The target is a ubiquitin-like domain-containing protein from Neoptera, possibly a single domain of it.

Target sequence: MKVNIKALHGAECFVEITNTMTILELKQMVSKALKVPIGHQKLLLAGRFLADNKTVADYPNMKEGIRIHLVVRPNWEQDISSVNLHDASYCFLRKYYSDSDSQKISDEFLKEFNRSISSLSLDDIERIATMYLNEELTA

Starting minibinder sequence: SARLRAIAYLAFLIEEMVKAAFRVIRRLGPAGRPPPSREEIEEEAIALVALIVLSSPSEDDDEAEEIFERAVARFRRRARRQ

Predicted starting complex, target first:
Amino acid sequence: MKVNIKALHGAECFVEITNTMTILELKQMVSKALKVPIGHQKLLLAGRFLADNKTVADYPNMKEGIRIHLVVRPNWEQDISSVNLHDASYCFLRKYYSDSDSQKISDEFLKEFNRSISSLSLDDIERIATMYLNEELTA
Amino acid sequence: SARLRAIAYLAFLIEEMVKAAFRVIRRLGPAGRPPPSREEIEEEAIALVALIVLSSPSEDDDEAEEIFERAVARFRRRARRQ
Repeated sequence: MKVNIKALHGAECFVEITNTMTILELKQMVSKALKVPIGHQKLLLAGRFLADNKTVADYPNMKEGIRIHLVVRPNWEQDISSVNLHDASYCFLRKYYSDSDSQKISDEFLKEFNRSISSLSLDDIERIATMYLNEELTA
Repeated sequence: SARLRAIAYLAFLIEEMVKAAFRVIRRLGPAGRPPPSREEIEEEAIALVALIVLSSPSEDDDEAEEIFERAVARFRRRARRQ
């Protein structure tokens, strides 16, 4: 079956996989295709990180044409910075918009997002956690 | 607990990214071009928050990844209700 590997900061590729293939073998194929060392690769499918020692068959969401995000682990510790998010947002938007429009939209997205989170207090975080806990009890 | 707070915070981050993306694309998106779908924006936001988690220092990477996965599940339950 063929799946789409989509890197946050770069290109995408299609990879032919089988049910018996390990995630480590998948990462080896991705390393050759996208030039990302295996140790820096985190593959994300349907909100779950894929474990190296598991197989394709261990993940029920693995289907023909599914998109797997490649998140590249940095070599060093970094703050959550608008630069890293900006580059990823820009790369995503370039699939839909021109260079100029993608730059404008990514810049404004980062400003809007940072504005939303920069004013949070510890009390705000506690209220958010309480709200989510109450939703679980009613679900 | 600290674990529940972390899950709630990451789910909130995903929601805020998605909302910010929709507001900005509506305001600044060029006419005559189809925008990304809601599903595409949500998947990208989830991946961006994964980058945030993986870029942060952690004593226990497996714990951080599990917290992230629970936050995604929570985000998706809320999104289905909207």

Every structure and binding outcome described here comes from computation, not from experiment.

## Round 1: E44Q

The swap E44Q, in the binder's second helix, is predicted to be harmless. Glutamine keeps the shape of glutamate without its charge. It still rests against target F92, but the hydrogen bond to target H69 disappears, which suggests that this bond contributes little. With no clear gain, the starting design remains the parent sequence, on which the next swaps are made.

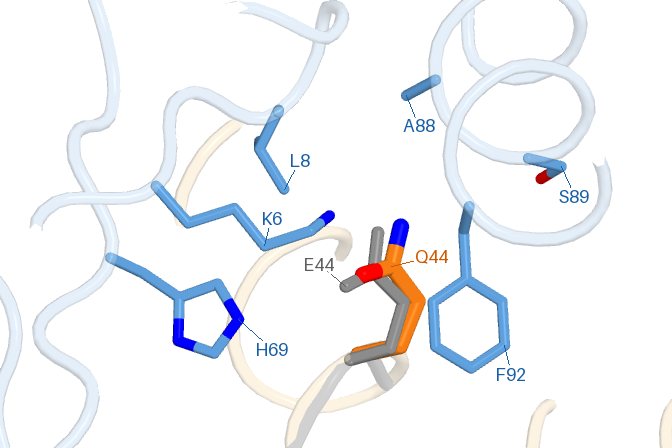
E44Q with the old side chain in gray, the new one in orange, and target residues, including H69 and F92, in blue. Only one of the repeated predictions is pictured each time, with dashes for its possible hydrogen bonds; a bond that most other predictions lack is treated as absent in the text.

## Round 2: L48M and S58P

Pairing L48M in helix 2 with S58P in the following loop gives a better predicted binder. Leucine 48 touches target L8 and L85, whereas the longer, more flexible methionine leaves L8 and reaches L85, A88, S89 and F109. Serine 58 has no lasting partner, but proline lays its ring against target W76. Either gain in nonpolar packing could account for the result, and both swaps enter the parent sequence.

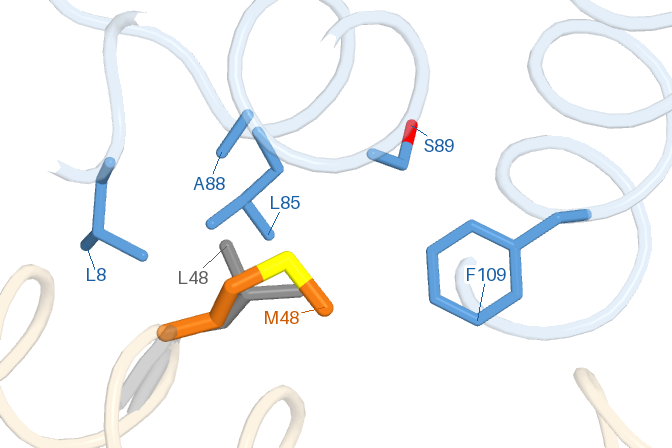
L48M among target residues L8, L85, A88, S89 and F109.

## Round 3: P35W and E65I

P35W in the first loop and E65I in helix 3 are predicted to be tolerated, with no real benefit. The tryptophan only grazes target Y97, much as proline does. Isoleucine 65 gives up a salt bridge to target K42 but stays against target F49, so nonpolar contact may be enough here. Neither swap is kept.

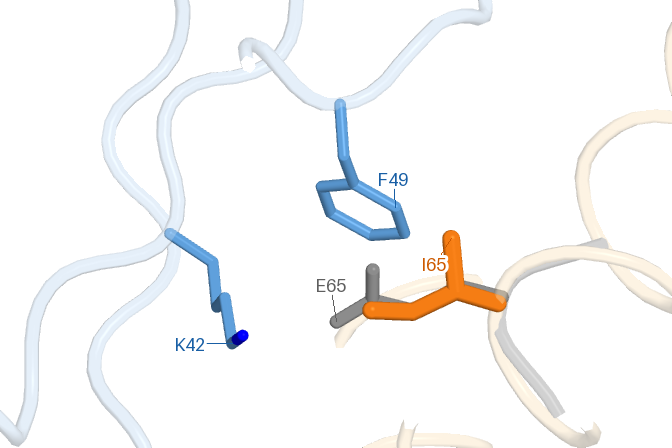
E65I beside target K42 and F49.

## Round 4: M17K and P30N

Together, M17K in helix 1 and P30N in the first loop are predicted to be severely damaging. Lysine lies against target F109 and F113 just as methionine does, but a charge is probably costly in such oily surroundings. Asparagine 30 loses proline's contacts with target Y97 and D101, and nearby binder R33 loses its hydrogen bond to the backbone of target Y96. The blame cannot be divided, and both swaps are dropped.

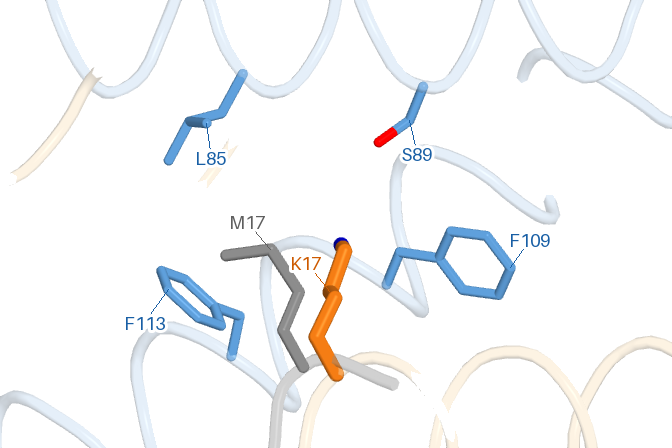
M17K with target L85, S89, F109 and F113.

## Round 5: L51D and S56N

The combination of L51D in helix 2 and S56N in the second loop is computed to be unfavorable. Leucine 51 sits among the hydrophobic target residues L8, V71 and V83. Aspartate, short and charged, retains only L8 and seems a poor match for that patch. Position 56 loses just a glancing touch on target W76. The parent sequence stands.

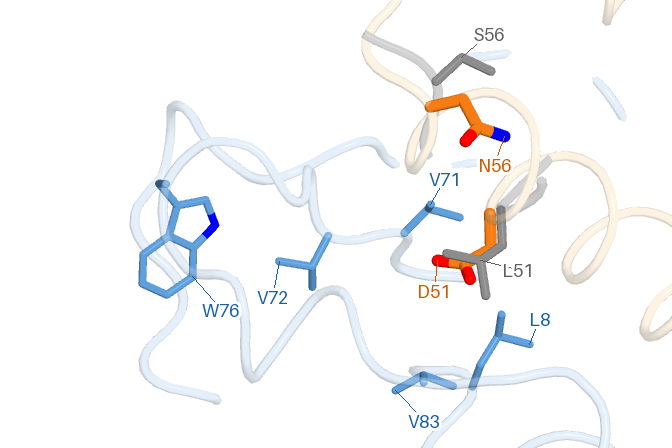
L51D and S56N with target L8, V71, W76 and V83.

## Round 6: E44Q

E44Q, now tried alongside binder M48 and P58, is computed to be neutral. Here glutamate forms a salt bridge with target K6 and a hydrogen bond with H69. Glutamine trades both for a hydrogen bond to the backbone of target A88, while staying on F92. The exchange appears roughly even and is not adopted.

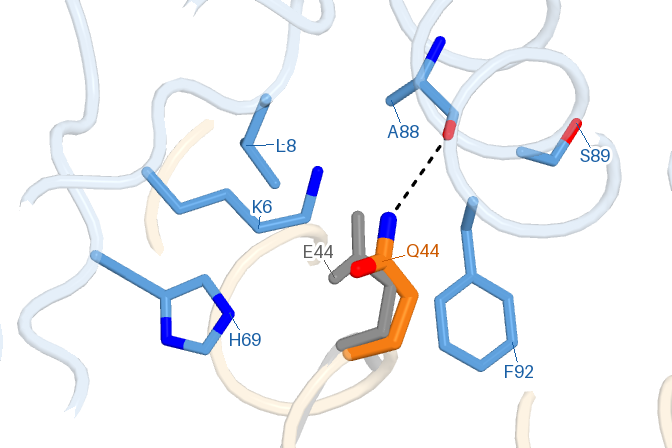
E44Q near target K6, H69, A88 and F92.

## Round 7: R5D and E44Q

Combining R5D in helix 1 with E44Q is predicted to stabilize the complex. Glutamine again bonds to the backbone of target A88. Aspartate 5 keeps contact with target A129 but loses arginine's salt bridge to E126, while binder P57 settles against target W76.

Since E44Q alone makes little difference to this same parent sequence, the gain seems to need R5D, by itself or in concert with glutamine. The contacts do not readily explain why. Both swaps are carried forward.

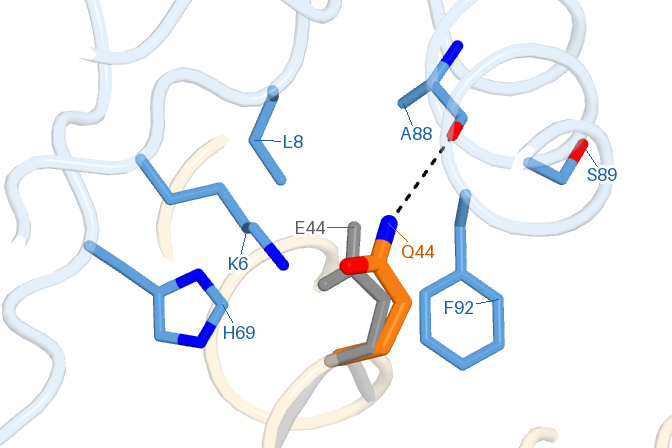
E44Q and the surrounding target residues, including K6, H69, A88 and F92.

## Round 8: P58Q and D61E

With P58Q in the second loop and D61E in helix 3, the design is a poorer predicted binder. Glutamine loses proline's packing against target R73 and W76, and binder P57 also leaves W76. Aspartate 61 pairs with both target K42 and R73, but the longer glutamate pairs only with R73, so conserving charge need not conserve contacts. Either loss may matter, and neither swap is retained.

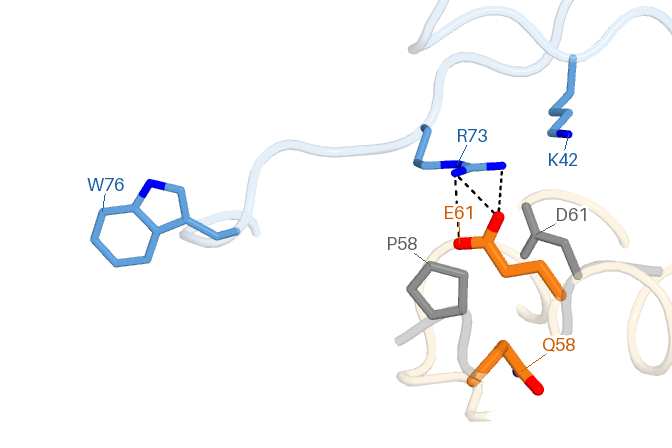
D61E and P58Q with target K42, R73 and W76.

## Round 9: R27V and E65R

R27V in helix 1 and E65R in helix 3 are jointly predicted to be harmful. Valine cannot replace arginine's salt bridge to target E108. Arginine 65 still touches target F49 but brings a positive charge close to K42. Losing the K42 bridge is tolerated in round 3, so repulsion, or the loss at binder position 27, is the likelier cause. The pair is set aside.

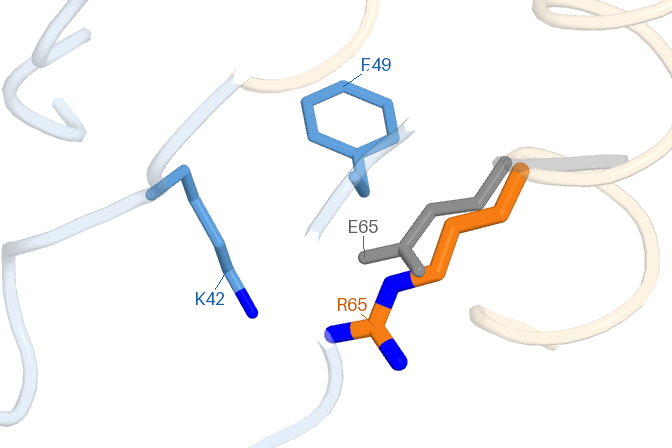
E65R next to target K42 and F49.

## Round 10: L51Y

On its own, L51Y in helix 2 is predicted to destabilize the complex. Tyrosine keeps target L8 and V71, loses V83, and adds H9, P74, L85 and a hydrogen bond to N84. Elsewhere, binder E16 stops packing against target F113, and binder M48 leaves target S89. Touching more residues need not mean fitting better, and the bulky ring probably suits this site less well than leucine, which stays.

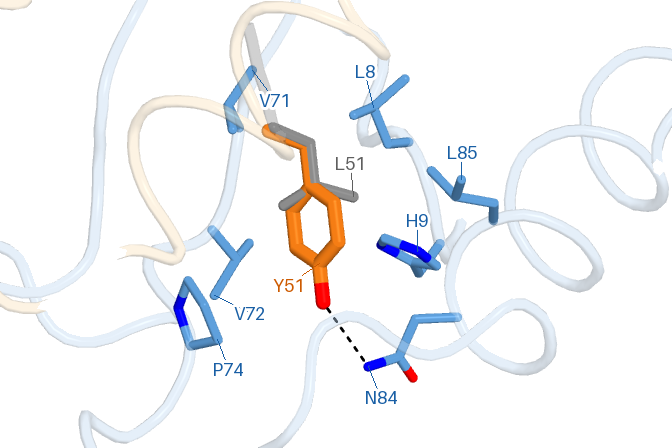
L51Y amid target L8, H9, V71, P74, N84 and L85.

## Round 11: A47G

A47G, also in helix 2, is computed to be unfavorable. Alanine's methyl group rests on target H69, while glycine only brushes L8, L44 and V71. The salt bridge from binder E43 to target R67 goes too. Lost packing and glycine's tendency to loosen helices are both plausible causes, and alanine is retained.

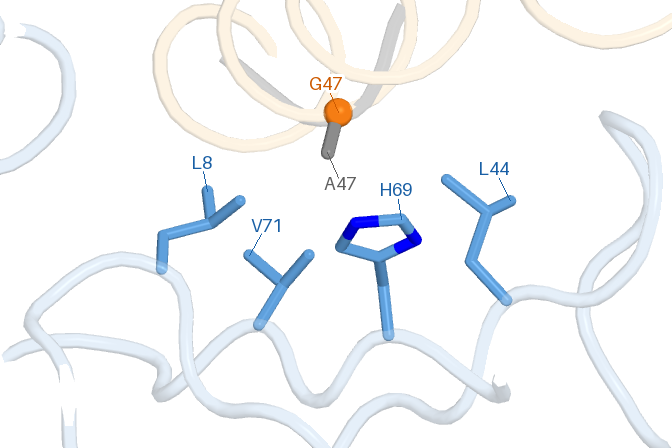
A47G with target L8, L44, H69 and V71.

## Round 12: M17Y and R78I

A far poorer predicted binder results from M17Y in helix 1 with R78I in helix 3. Tyrosine stays against target F109 and F113 and adds a hydrogen bond to S89. However, binder M48 loses target S89 and F109, and binder L13 loses target F113, suggesting that the ring crowds its neighbors. Isoleucine 78 keeps arginine's contact with target Y132, though it may share the blame. Both swaps are discarded.

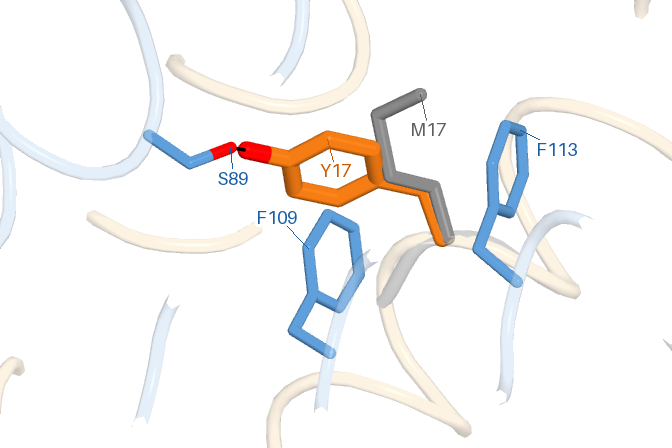
M17Y beside target S89, F109 and F113.

## Round 13: G29P and L51A

G29P in the first loop, made with L51A in helix 2, is predicted to be damaging. Alanine holds on to target V83 but no longer reaches L8 or V71, probably leaving the site underfilled. Proline finds no stable partner, and nearby binder V24, L28 and P30 lose contact with target F109, E108 and D101, respectively. Either region could be responsible, and the parent sequence is unchanged.

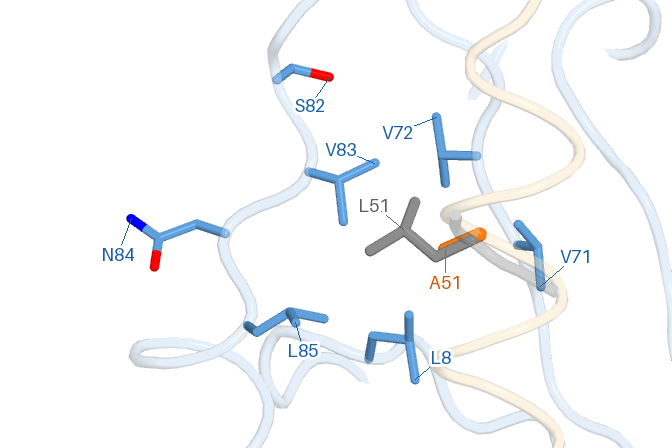
L51A with nearby target residues, including L8, V71 and V83.

## Round 14: E16M and L51Y

E16M in helix 1 plus L51Y yields a poorer predicted binder. Methionine still touches target S116, but loses glutamate's hydrogen bond to it and the packing against F113. Tyrosine this time has the same target partners as leucine: L8, V71 and V83. Because L51Y is already unfavorable alone, the effect of E16M is unclear. Neither goes forward.

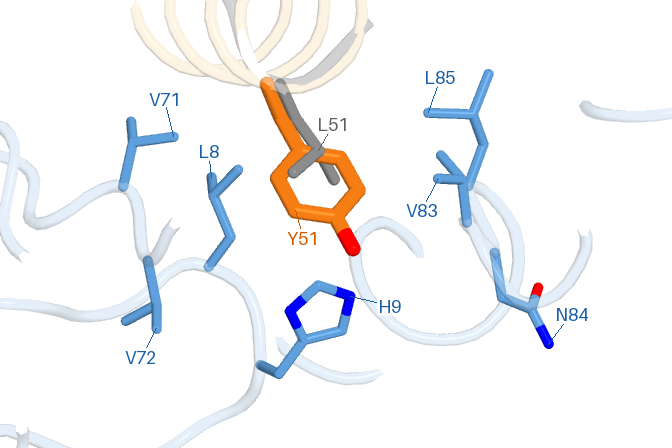
L51Y shown with target residues including L8, V71 and V83.

## Round 15: R74M

The single swap R74M in helix 3 is predicted to be advantageous. Methionine stays on target Y132 and replaces the salt bridge to E136 with simple packing. Helix 1 adjusts too: binder L4 and A8 gain target L133, and binder E15 gains target Y132 as A8 leaves it. An exposed salt bridge is often worth little, and a nonpolar side chain may let this region fit more snugly. R74M joins the parent sequence.

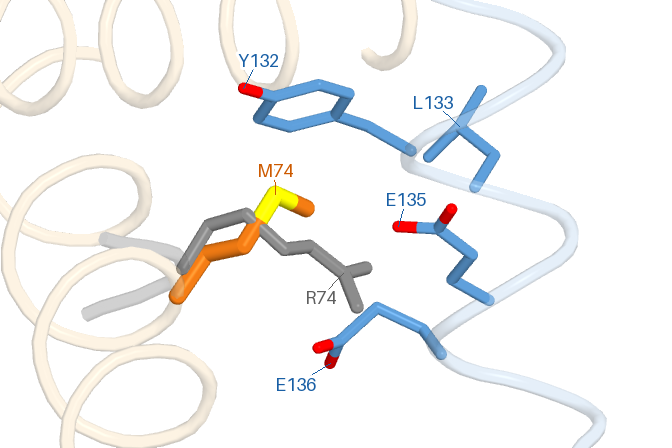
R74M with target Y132, L133, E135 and E136.

## Round 16: V24A and E59G

V24A in helix 1 and E59G in the second loop are predicted to be harmful as a pair. Valine spans target I105, E108, F109 and E112, while the smaller alanine reaches only E108 and F109. Position 59 has no persistent target contact either way. Thinner packing is the visible explanation, though a floppier loop could contribute. Both swaps are dropped.

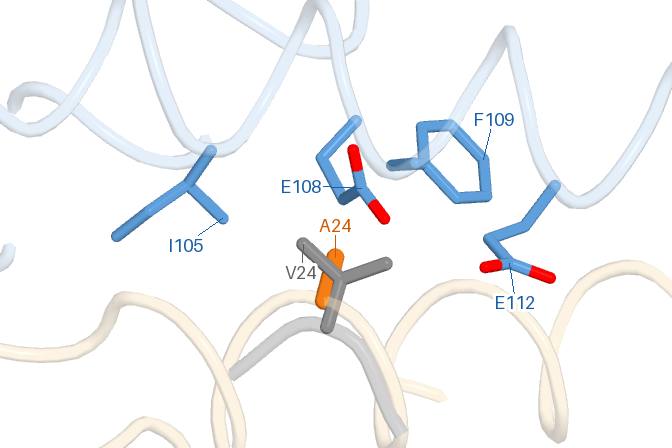
V24A facing target I105, E108, F109 and E112.

## Round 17: Y9F and L51Q

Making Y9F in helix 1 and L51Q in helix 2 is computed to be unfavorable. Phenylalanine keeps target I125 and adds L120. Glutamine gains a hydrogen bond to the backbone of target V72 but loses P74 and V83. Although the swaps are not separated, the result fits a site that prefers leucine's shape and nonpolar character. Neither is adopted.

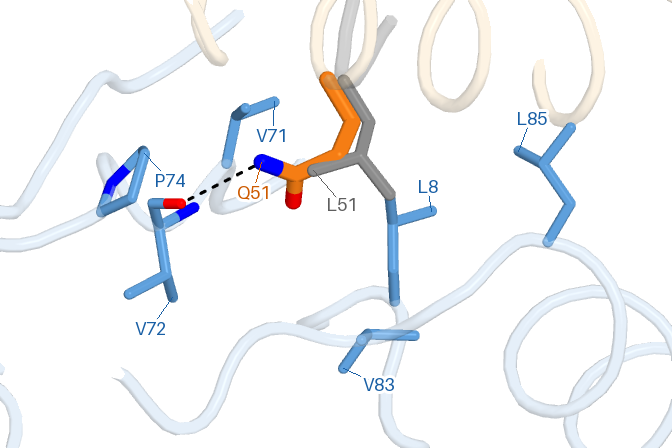
L51Q among target L8, V71, V72, P74 and V83.

## Round 18: P35N and L54H

P35N in the first loop with L54H in helix 2 is predicted to destabilize the complex. Asparagine forms a hydrogen bond with target Y97, but binder P36 loses its packing on that ring. The more polar histidine keeps target K42 and F49 while losing V71, and binder L51 slips off target P74. The new bond apparently fails to repay the lost packing, so the parent sequence stays.

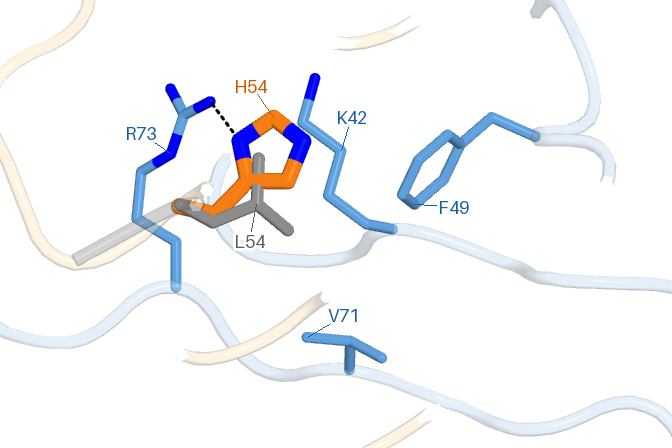
L54H with target K42, F49, V71 and R73.

## The final design and what the target favors

The best design is the one from round 15. It carries R5D, E44Q, L48M, S58P and R74M, and is a far better predicted binder than the starting design, with a confidently modelled interface.

Final sequence: SARLDAIAYLAFLIEEMVKAAFRVIRRLGPAGRPPPSREEIEEQAIAMVALIVLSSPPEDDDEAEEIFERAVAMFRRRARRQ

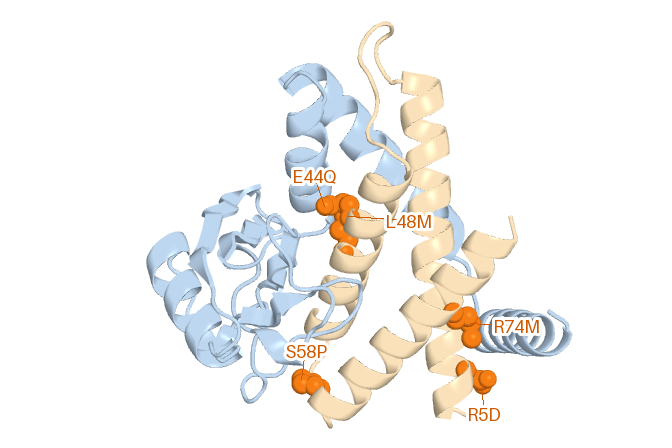
The final complex, with the target in pale blue, the binder in pale orange, and side chains that differ from the start as orange spheres.

The predictions favor a nonpolar center with well-matched side-chain sizes. Binder position 51 is best served by leucine against target L8, V71, P74 and V83: every design with a smaller, larger, polar or charged replacement fares worse, though only tyrosine is tested alone. Methionine suits binder position 17, against target F109 and F113, and the steepest predicted losses come in pairs that put lysine or tyrosine there. Binder A47 is preferred over glycine, and paired swaps also support V24, M48 and L54.

Around that center, the favored designs keep binder P30 against target Y97 and binder P58 against target W76, and place methionine rather than arginine at binder position 74, beside target Y132. They also retain complementary charges, with binder R27 near target E108 and binder D61 near target R73, whereas the salt bridges from binder positions 5, 44, 65 and 74 appear dispensable.

The predictions argue against putting charge or extra bulk in the hydrophobic center, trimming the side chains that fill it, placing a positive charge beside target K42, and giving up close nonpolar packing for an extra hydrogen bond.